Designing a nanobody against an actinomycete O-methyltransferase

Target, an O-methyltransferase from Actinomycetes (possibly just one domain of it): MVEIGTGTGVSGIHLMRGMRHDGVLTTVDTEPDRQQLAREAYREAGFAANRSRFIPGAALDVLPRLTDGAYDLVFCDGDRLEYLDYLDESLRLLRPGGVVCFEGAFAQGRALDAAHQDPESLTLRELLRAVRDSTRLSPVLLPTDDGLLCAVRRP

Starting binder, a 125-residue nanobody (VHH): EVQLVESGGGLVEAGGSLRLSCVASGLFSRIEAMAWFRQVPGQEREFVSHIILDIDYIYYADSVKGRFTISRDNAKNAMYLQMNELKPDDTAVYYCAADLKNDNGGVYEGDYDFWGQGTQVTVSS

Predicted structure:
Amino acid sequence: MVEIGTGTGVSGIHLMRGMRHDGVLTTVDTEPDRQQLAREAYREAGFAANRSRFIPGAALDVLPRLTDGAYDLVFCDGDRLEYLDYLDESLRLLRPGGVVCFEGAFAQGRALDAAHQDPESLTLRELLRAVRDSTRLSPVLLPTDDGLLCAVRRP
Amino acid sequence: EVQLVESGGGLVEAGGSLRLSCVASGLFSRIEAMAWFRQVPGQEREFVSHIILDIDYIYYADSVKGRFTISRDNAKNAMYLQMNELKPDDTAVYYCAADLKNDNGGVYEGDYDFWGQGTQVTVSS
Repeated sequence: MVEIGTGTGVSGIHLMRGMRHDGVLTTVDTEPDRQQLAREAYREAGFAANRSRFIPGAALDVLPRLTDGAYDLVFCDGDRLEYLDYLDESLRLLRPGGVVCFEGAFAQGRALDAAHQDPESLTLRELLRAVRDSTRLSPVLLPTDDGLLCAVRRP
Repeated sequence: EVQLVESGGGLVEAGGSLRLSCVASGLFSRIEAMAWFRQVPGQEREFVSHIILDIDYIYYADSVKGRFTISRDNAKNAMYLQMNELKPDDTAVYYCAADLKNDNGGVYEGDYDFWGQGTQVTVSS
């Protein structure tokens, strides 16, 4: 699995609880201090160190280095202005049947409302269109305040 | 077991350049990442840079970004640190470190399992 935006480790713990015991979470964040907190949280939650891989750096510098078709899940919680680029990389990284997820993809409804013209709302609205219109993805919406947009990579 | 040997340290004037080398031997097929750290006496080791070998990804500390360049030679199991525009504040003992695939490397001293003996870099003002 790949996580963009390690944070303090909350989402990573949930992802690892859903992983097979032989799976590895690769998690990327620009802030190594946050990754250290996440590493400690994973240890306290009982996960062996070899269940996770922490990569410090900008997601768009790291993702091109990752192996094509090698991943079951890409979870995006990084810079929302970069979500379209994360989508392009996820299509390369995911195996057929793999899933990409975008945290906060609806921005509490702002991404669905054309009256909002800020860069984040524009990017998220275009993300929704790109996923809906893609012949390579099957979208799934999860009802939350900010929304979790997931899509399955088709064969 | 992994053994790491640093070389290339020395005395240089401010604004000058040095190239450090680190050669790994032993179970190097198990190495996931190699890093440079540096230490001024009485202080904790400070992260300088690392390379994640399987994906060829490089990360630098902000204090050296743009001045230092990490590279490697897979045939020699070697990592290099080209240090340009050196400042007196770069004076330290420079250590090579390695992280195994069953351990998780990052930017902290505790993330690395194996260490070289260090090479002294001195930048005169």

Residues are numbered sequentially along each chain, not by an antibody scheme. The site centers on a target strand running from Ser52 to Pro56. Helices on either side contribute Pro32, Asp33, Gln36 and Arg39 on one flank, and Asp61, Val62 and Arg65 on the other. The nanobody meets this surface mainly with its CDR2 and CDR3 loops. All structures and changes in binding here are predictions, not measurements.

The first candidate carries Asn104→Arg in CDR3. Put simply, it is predicted to stick to the target less tightly than the starting design. Asn104 rests against the target's Arg39 and Phe54, whereas the variant cannot be placed reliably. A positive charge so near the target's Arg39 and Arg53 may be repelled.

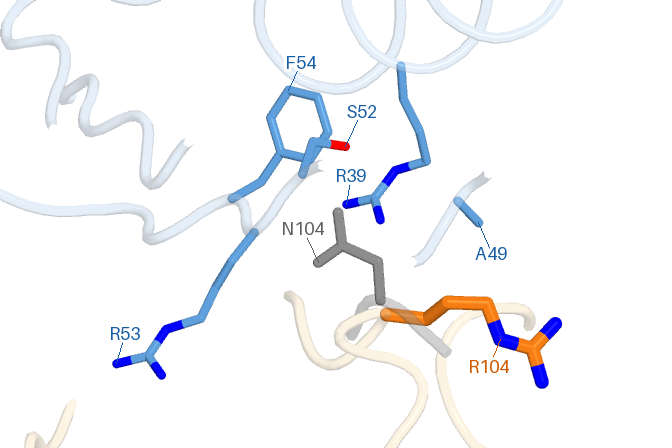
Asn104→Arg near target Arg39, Arg53 and Phe54, with the old side chain gray, the new one orange and target residues blue. Only one of the repeated predictions is pictured each time, with dashes for its possible hydrogen bonds; the discussion ignores those that don't recur across predictions.

The next candidate pairs Asp54→Asn in CDR2 with Asn102→Thr in CDR3. Against the best design so far, still the starting one, it comes off worse in predicted binding. Asp54 forms a salt bridge with the target's Arg53, while Asn102 only grazes the target's Asn50. The variant's position is uncertain. Asparagine keeps the shape of aspartate but not its charge, so losing the salt bridge is a plausible cause, though this pair does not separate the two mutations.

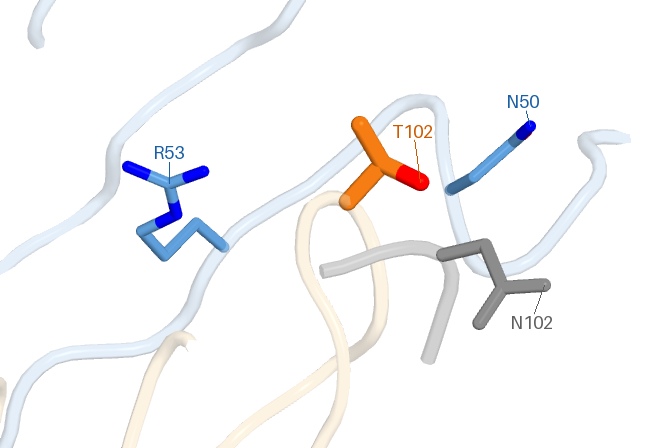
Asn102→Thr with target Asn50 and Arg53.

Grafting Arg30→Ser onto CDR1 leaves the predicted grip on the target about the same. The binder's Arg30 has no consistent contact, so there is presumably little to lose by shortening it. The variant has no dependable placement, and the mutation is not kept.

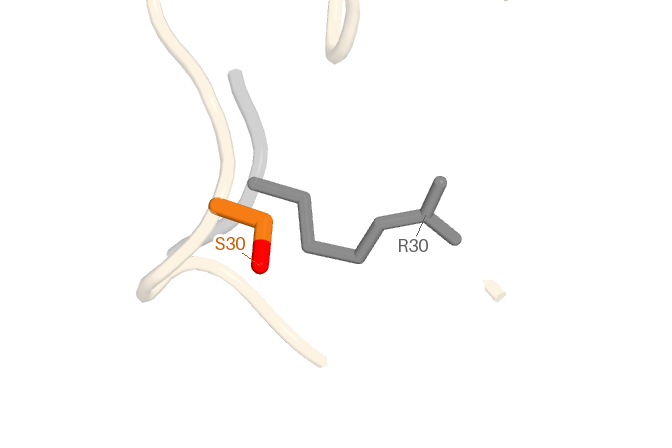
Arg30→Ser, with no target residue close enough to be drawn.

Swapped in together, Ile55→Asn in CDR2 and Val107→Tyr in CDR3 impair predicted binding. The binder's Ile55 lies against the target's Arg65 and Leu66, and its Val107 against the target's Pro32 and Pro56. The new contacts cannot be read with confidence. One mutation puts a polar amide on a greasy surface and the other puts a large ring where a compact side chain fits, so either could be responsible.

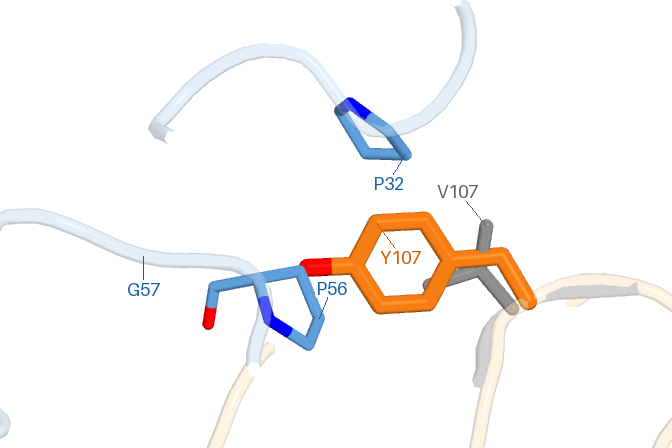
Val107→Tyr, laid onto the earlier design's pose, with target Pro32, Pro56 and Gly57.

Gly106→Gln in CDR3 leaves the nanobody an about equally good binder in the prediction. The glycine makes no lasting contact, and the glutamine reaches the target's Phe54. There seems to be room for a side chain here, but the added contact brings no clear gain, and the glycine stays.

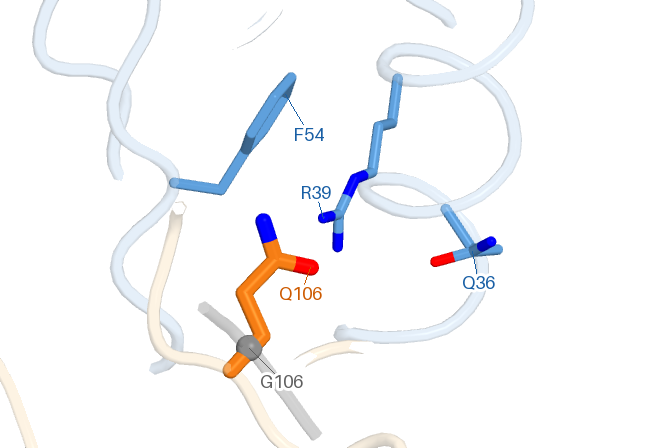
Gly106→Gln with target Gln36, Arg39 and Phe54.

Tyr59→Ser in CDR2 is expected to make the binder hold the target less tightly. The tyrosine covers the target's Pro32, Pro56 and Gly57, and without it no trustworthy arrangement emerges. Aromatic rings sit well against proline rings and exposed backbone, and serine is probably too small to cover this patch.

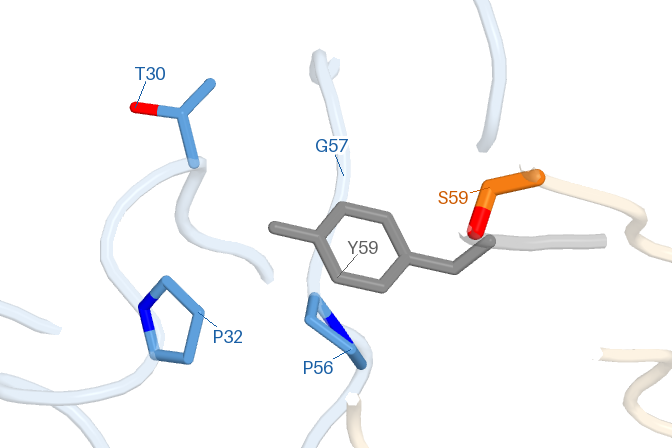
Tyr59→Ser with target Thr30, Pro32, Pro56 and Gly57.

With Ile52→Leu in CDR2 set against the best design so far, the predicted advantage goes to the variant. Both side chains touch the target's Ile55, and elsewhere the binder's Asp56 loses its salt bridge to the target's Arg65. These contacts do not explain the gain. Leucine branches farther from the backbone and may simply fit the hydrophobic spot better. This candidate becomes the best design so far, and Leu52 is carried forward.

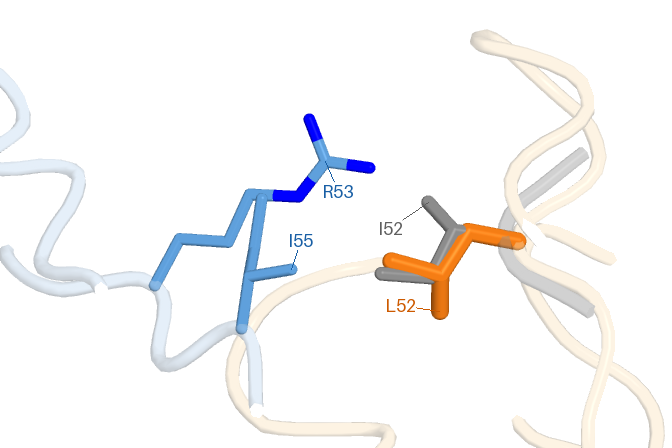
Ile52→Leu with target Arg53 and Ile55.

Introducing Tyr108→Val into CDR3 leaves the modelled grip essentially unchanged. The tyrosine lies against the target's Pro32 and Gln36 and hydrogen-bonds to Asp33 and the Pro32 backbone. Valine keeps only the Gln36 contact, while the binder's Asn104 gains a hydrogen bond to the backbone of the target's Phe54. That bond may compensate, or the tyrosine's contacts may be worth less than they appear. Tyr108 is retained.

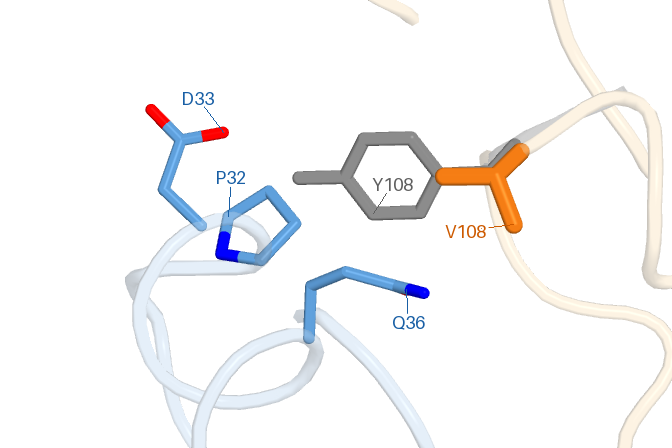
Tyr108→Val with target Pro32, Asp33 and Gln36.

The Gly106→Ala change does not appreciably alter predicted binding. In the best design so far, the glycine just brushes the target's Arg39. Alanine also skims Phe54 and Pro56, while the binder's Asn104 loses a backbone hydrogen bond to Arg39. As with glutamine, the position seems to accept a side chain without rewarding it, and the mutation is dropped.

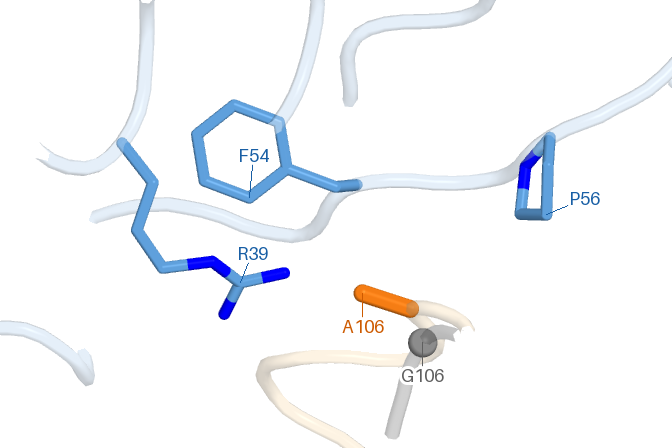
Gly106→Ala with target Arg39, Phe54 and Pro56.

Asn102→Pro and Asn104→Tyr, both in CDR3, together give a binder predicted to be about as good. Position 102 goes from a faint contact with the target's Arg53 to none that persists. Tyr104 keeps the backbone hydrogen bond to the target's Arg39 and spreads over Asn50, Ser52, Arg53 and Phe54. A large neutral ring can fit, at least alongside Pro102, which suggests that the trouble with arginine here is charge more than size. Neither mutation is kept.

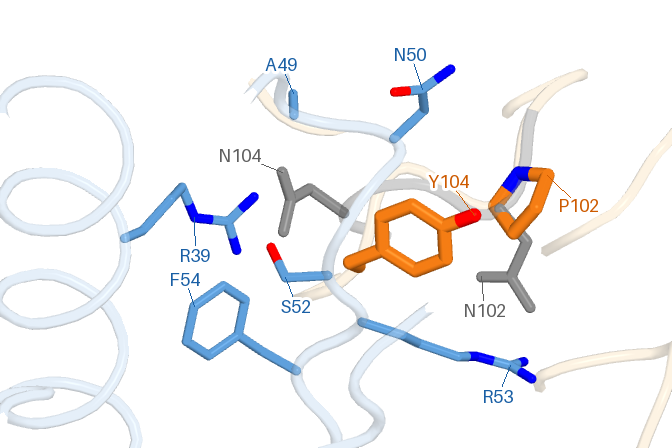
Asn104→Tyr and Asn102→Pro with target Arg39, Asn50, Ser52, Arg53 and Phe54.

In plain terms, Ile55→Tyr in CDR2 makes the binder stick far less tightly in the prediction. The binder's isoleucine rests on the target's Arg65, and the tyrosine variant finds no convincing placement. The space beside Arg65 and Leu66 may suit a medium-sized aliphatic side chain but not a long, rigid ring with a polar tip.

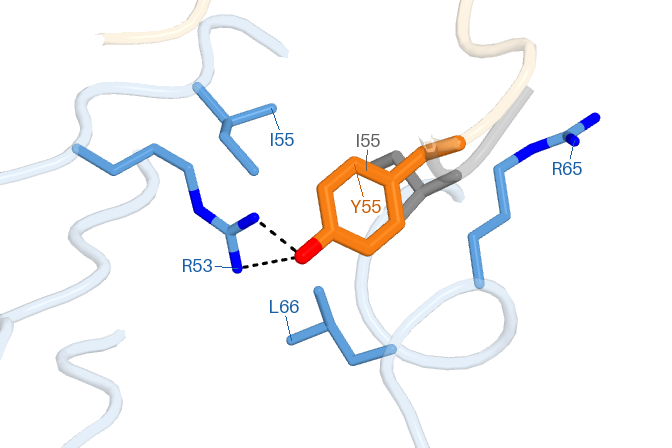
Ile55→Tyr with target Arg53, Ile55, Arg65 and Leu66.

Between Asp54→Gln in CDR2 and the best design so far, the computed advantage lies with the existing design by a wide margin. Aspartate pairs with the target's Arg53, which neutral glutamine cannot do as a salt bridge, and the variant's position is unresolved. This mutation stands alone, so it shows the importance of Asp54 more directly than the earlier pair. Both replacements remove the negative charge, which is probably what matters.

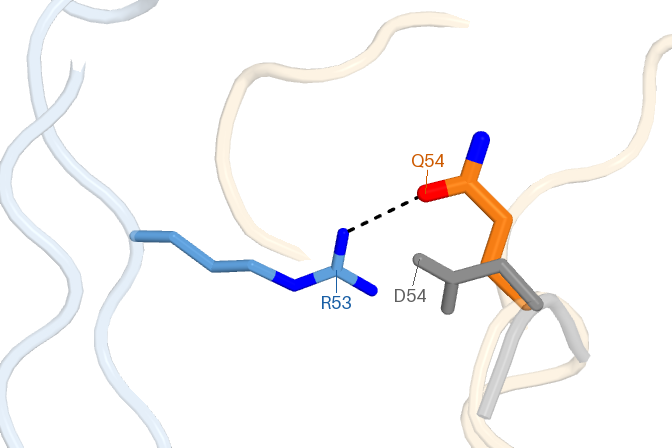
Asp54→Gln with target Arg53.

Adding Asn102→Ser to CDR3 leaves the expected grip much as it is. The asparagine's light touch on the target's Arg53 disappears, as does the backbone hydrogen bond between the binder's Asn104 and the target's Arg39. Neither seems to contribute much in this design. The mutation is not carried forward.

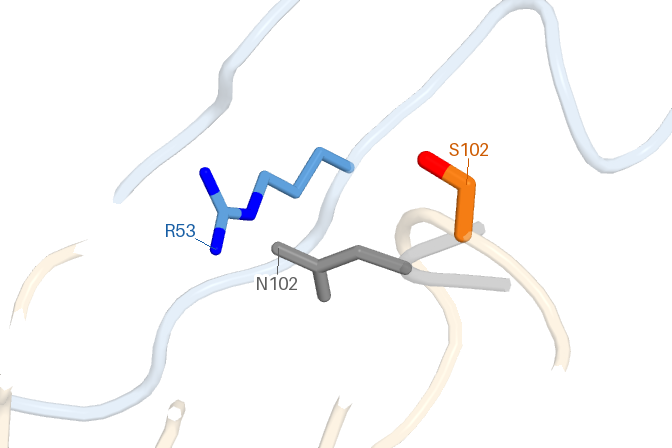
Asn102→Ser with target Arg53.

Swapped into CDR2 of the best design so far, Ile55→Leu and Tyr57→His boost predicted binding. Where the binder's Ile55 touches only the target's Arg65, leucine also reaches Arg53 and Leu66. His57 gives up the tyrosine's contact with the target's Asp61, but still lies against Ile55, Val62 and Arg65 and still hydrogen-bonds to the Pro56 backbone. Leucine may nestle better among Leu66 and the nonpolar stems of the arginines, while histidine does most of the tyrosine's job with a smaller ring. The credit cannot be divided, and both are kept in the new best design so far.

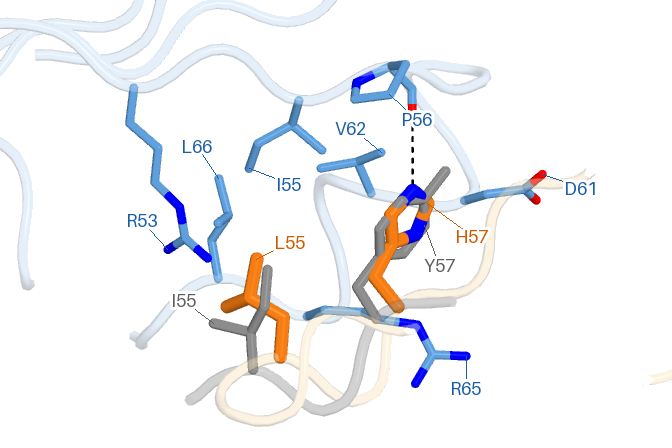
Tyr57→His and Ile55→Leu with target Arg53, Ile55, Pro56, Val62, Arg65 and Leu66.

Gly105→Ser in CDR3 leaves the nanobody a far stronger binder by prediction. The glycine makes only glancing contact with the target's Arg39, Phe54 and Pro56, whereas serine settles against Pro56. The rest of the loop changes its contacts too. The binder's Asp103 gains a salt bridge and a backbone hydrogen bond with the target's Arg39, and Asn104 comes to rest on that arginine. Meanwhile, the binder's Asp111 loses its own bridge to Arg39, and Val107 lets go of Pro56. Serine is less flexible than glycine and may favor a loop shape that presents Asp103 well. This is now the best design so far.

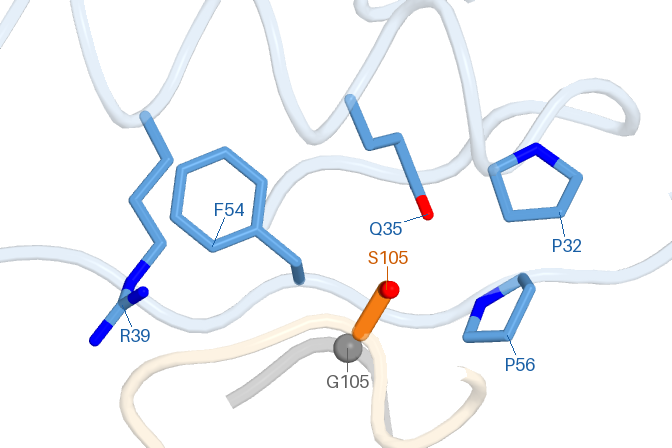
Gly105→Ser with target Pro32, Gln35, Arg39, Phe54 and Pro56.

Simply stated, Val107→Thr in CDR3 is predicted to make the binder cling far less tightly. Valine touches the target's Pro32, and threonine touches both Pro32 and Pro56. The binder's Asp111 regains its salt bridge with the target's Arg39, but Asp103 loses its backbone hydrogen bond there. The binder's Asn102 also parts from the target's Arg53, and His57 from the target's Ile55. Threonine is nearly the shape of valine, so the likely problem is a hydroxyl on a nonpolar proline surface, with effects that spread through the interface. Val107 stays.

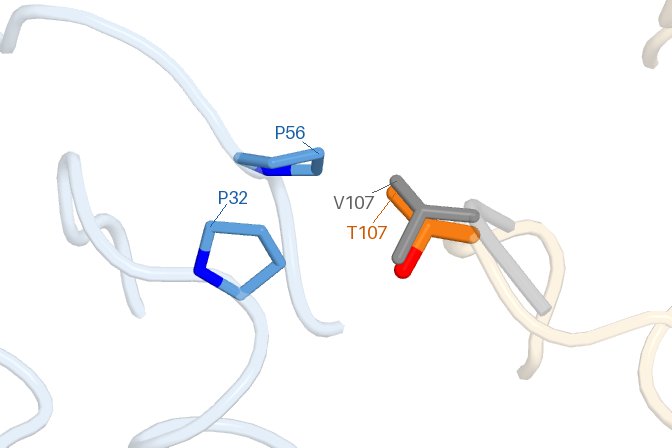
Val107→Thr with target Pro32 and Pro56.

The best design overall carries Ile52→Leu, Ile55→Leu, Tyr57→His and Gly105→Ser. It is predicted to bind far better than the starting design, and its modelled interface is moderately confident.

Final sequence: EVQLVESGGGLVEAGGSLRLSCVASGLFSRIEAMAWFRQVPGQEREFVSHILLDLDHIYYADSVKGRFTISRDNAKNAMYLQMNELKPDDTAVYYCAADLKNDNSGVYEGDYDFWGQGTQVTVSS

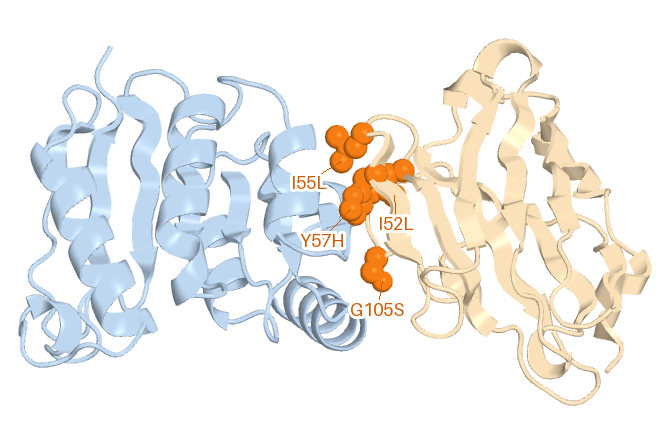
The whole final complex, with the target pale blue, the binder pale orange and the side chains that differ from the start as orange spheres.

The predictions favor a binder that covers this target's nonpolar patches closely and offers acids to its Arg53 and Arg39. In CDR2, that means aspartate at 54 facing Arg53, leucine at 52 against the target's Ile55, and the tyrosine ring at 59 over Pro32 and Pro56. They also favor leucine at 55, beside Arg65 and Leu66, together with histidine at 57, which hydrogen-bonds to the Pro56 backbone. In CDR3, they favor serine at 105 against Pro56, with Asp103 meeting Arg39, and a compact, nonpolar valine at 107 against Pro32.

The changes to avoid, by these predictions, are a neutral amide at binder position 54, tyrosine at 55, a small side chain at 59, arginine at 104 and even a modestly polar residue at 107. Binder positions 30, 102, 106 and 108 tolerate the single mutations tried there without improving, and added contacts alone are a poor guide to stronger predicted binding.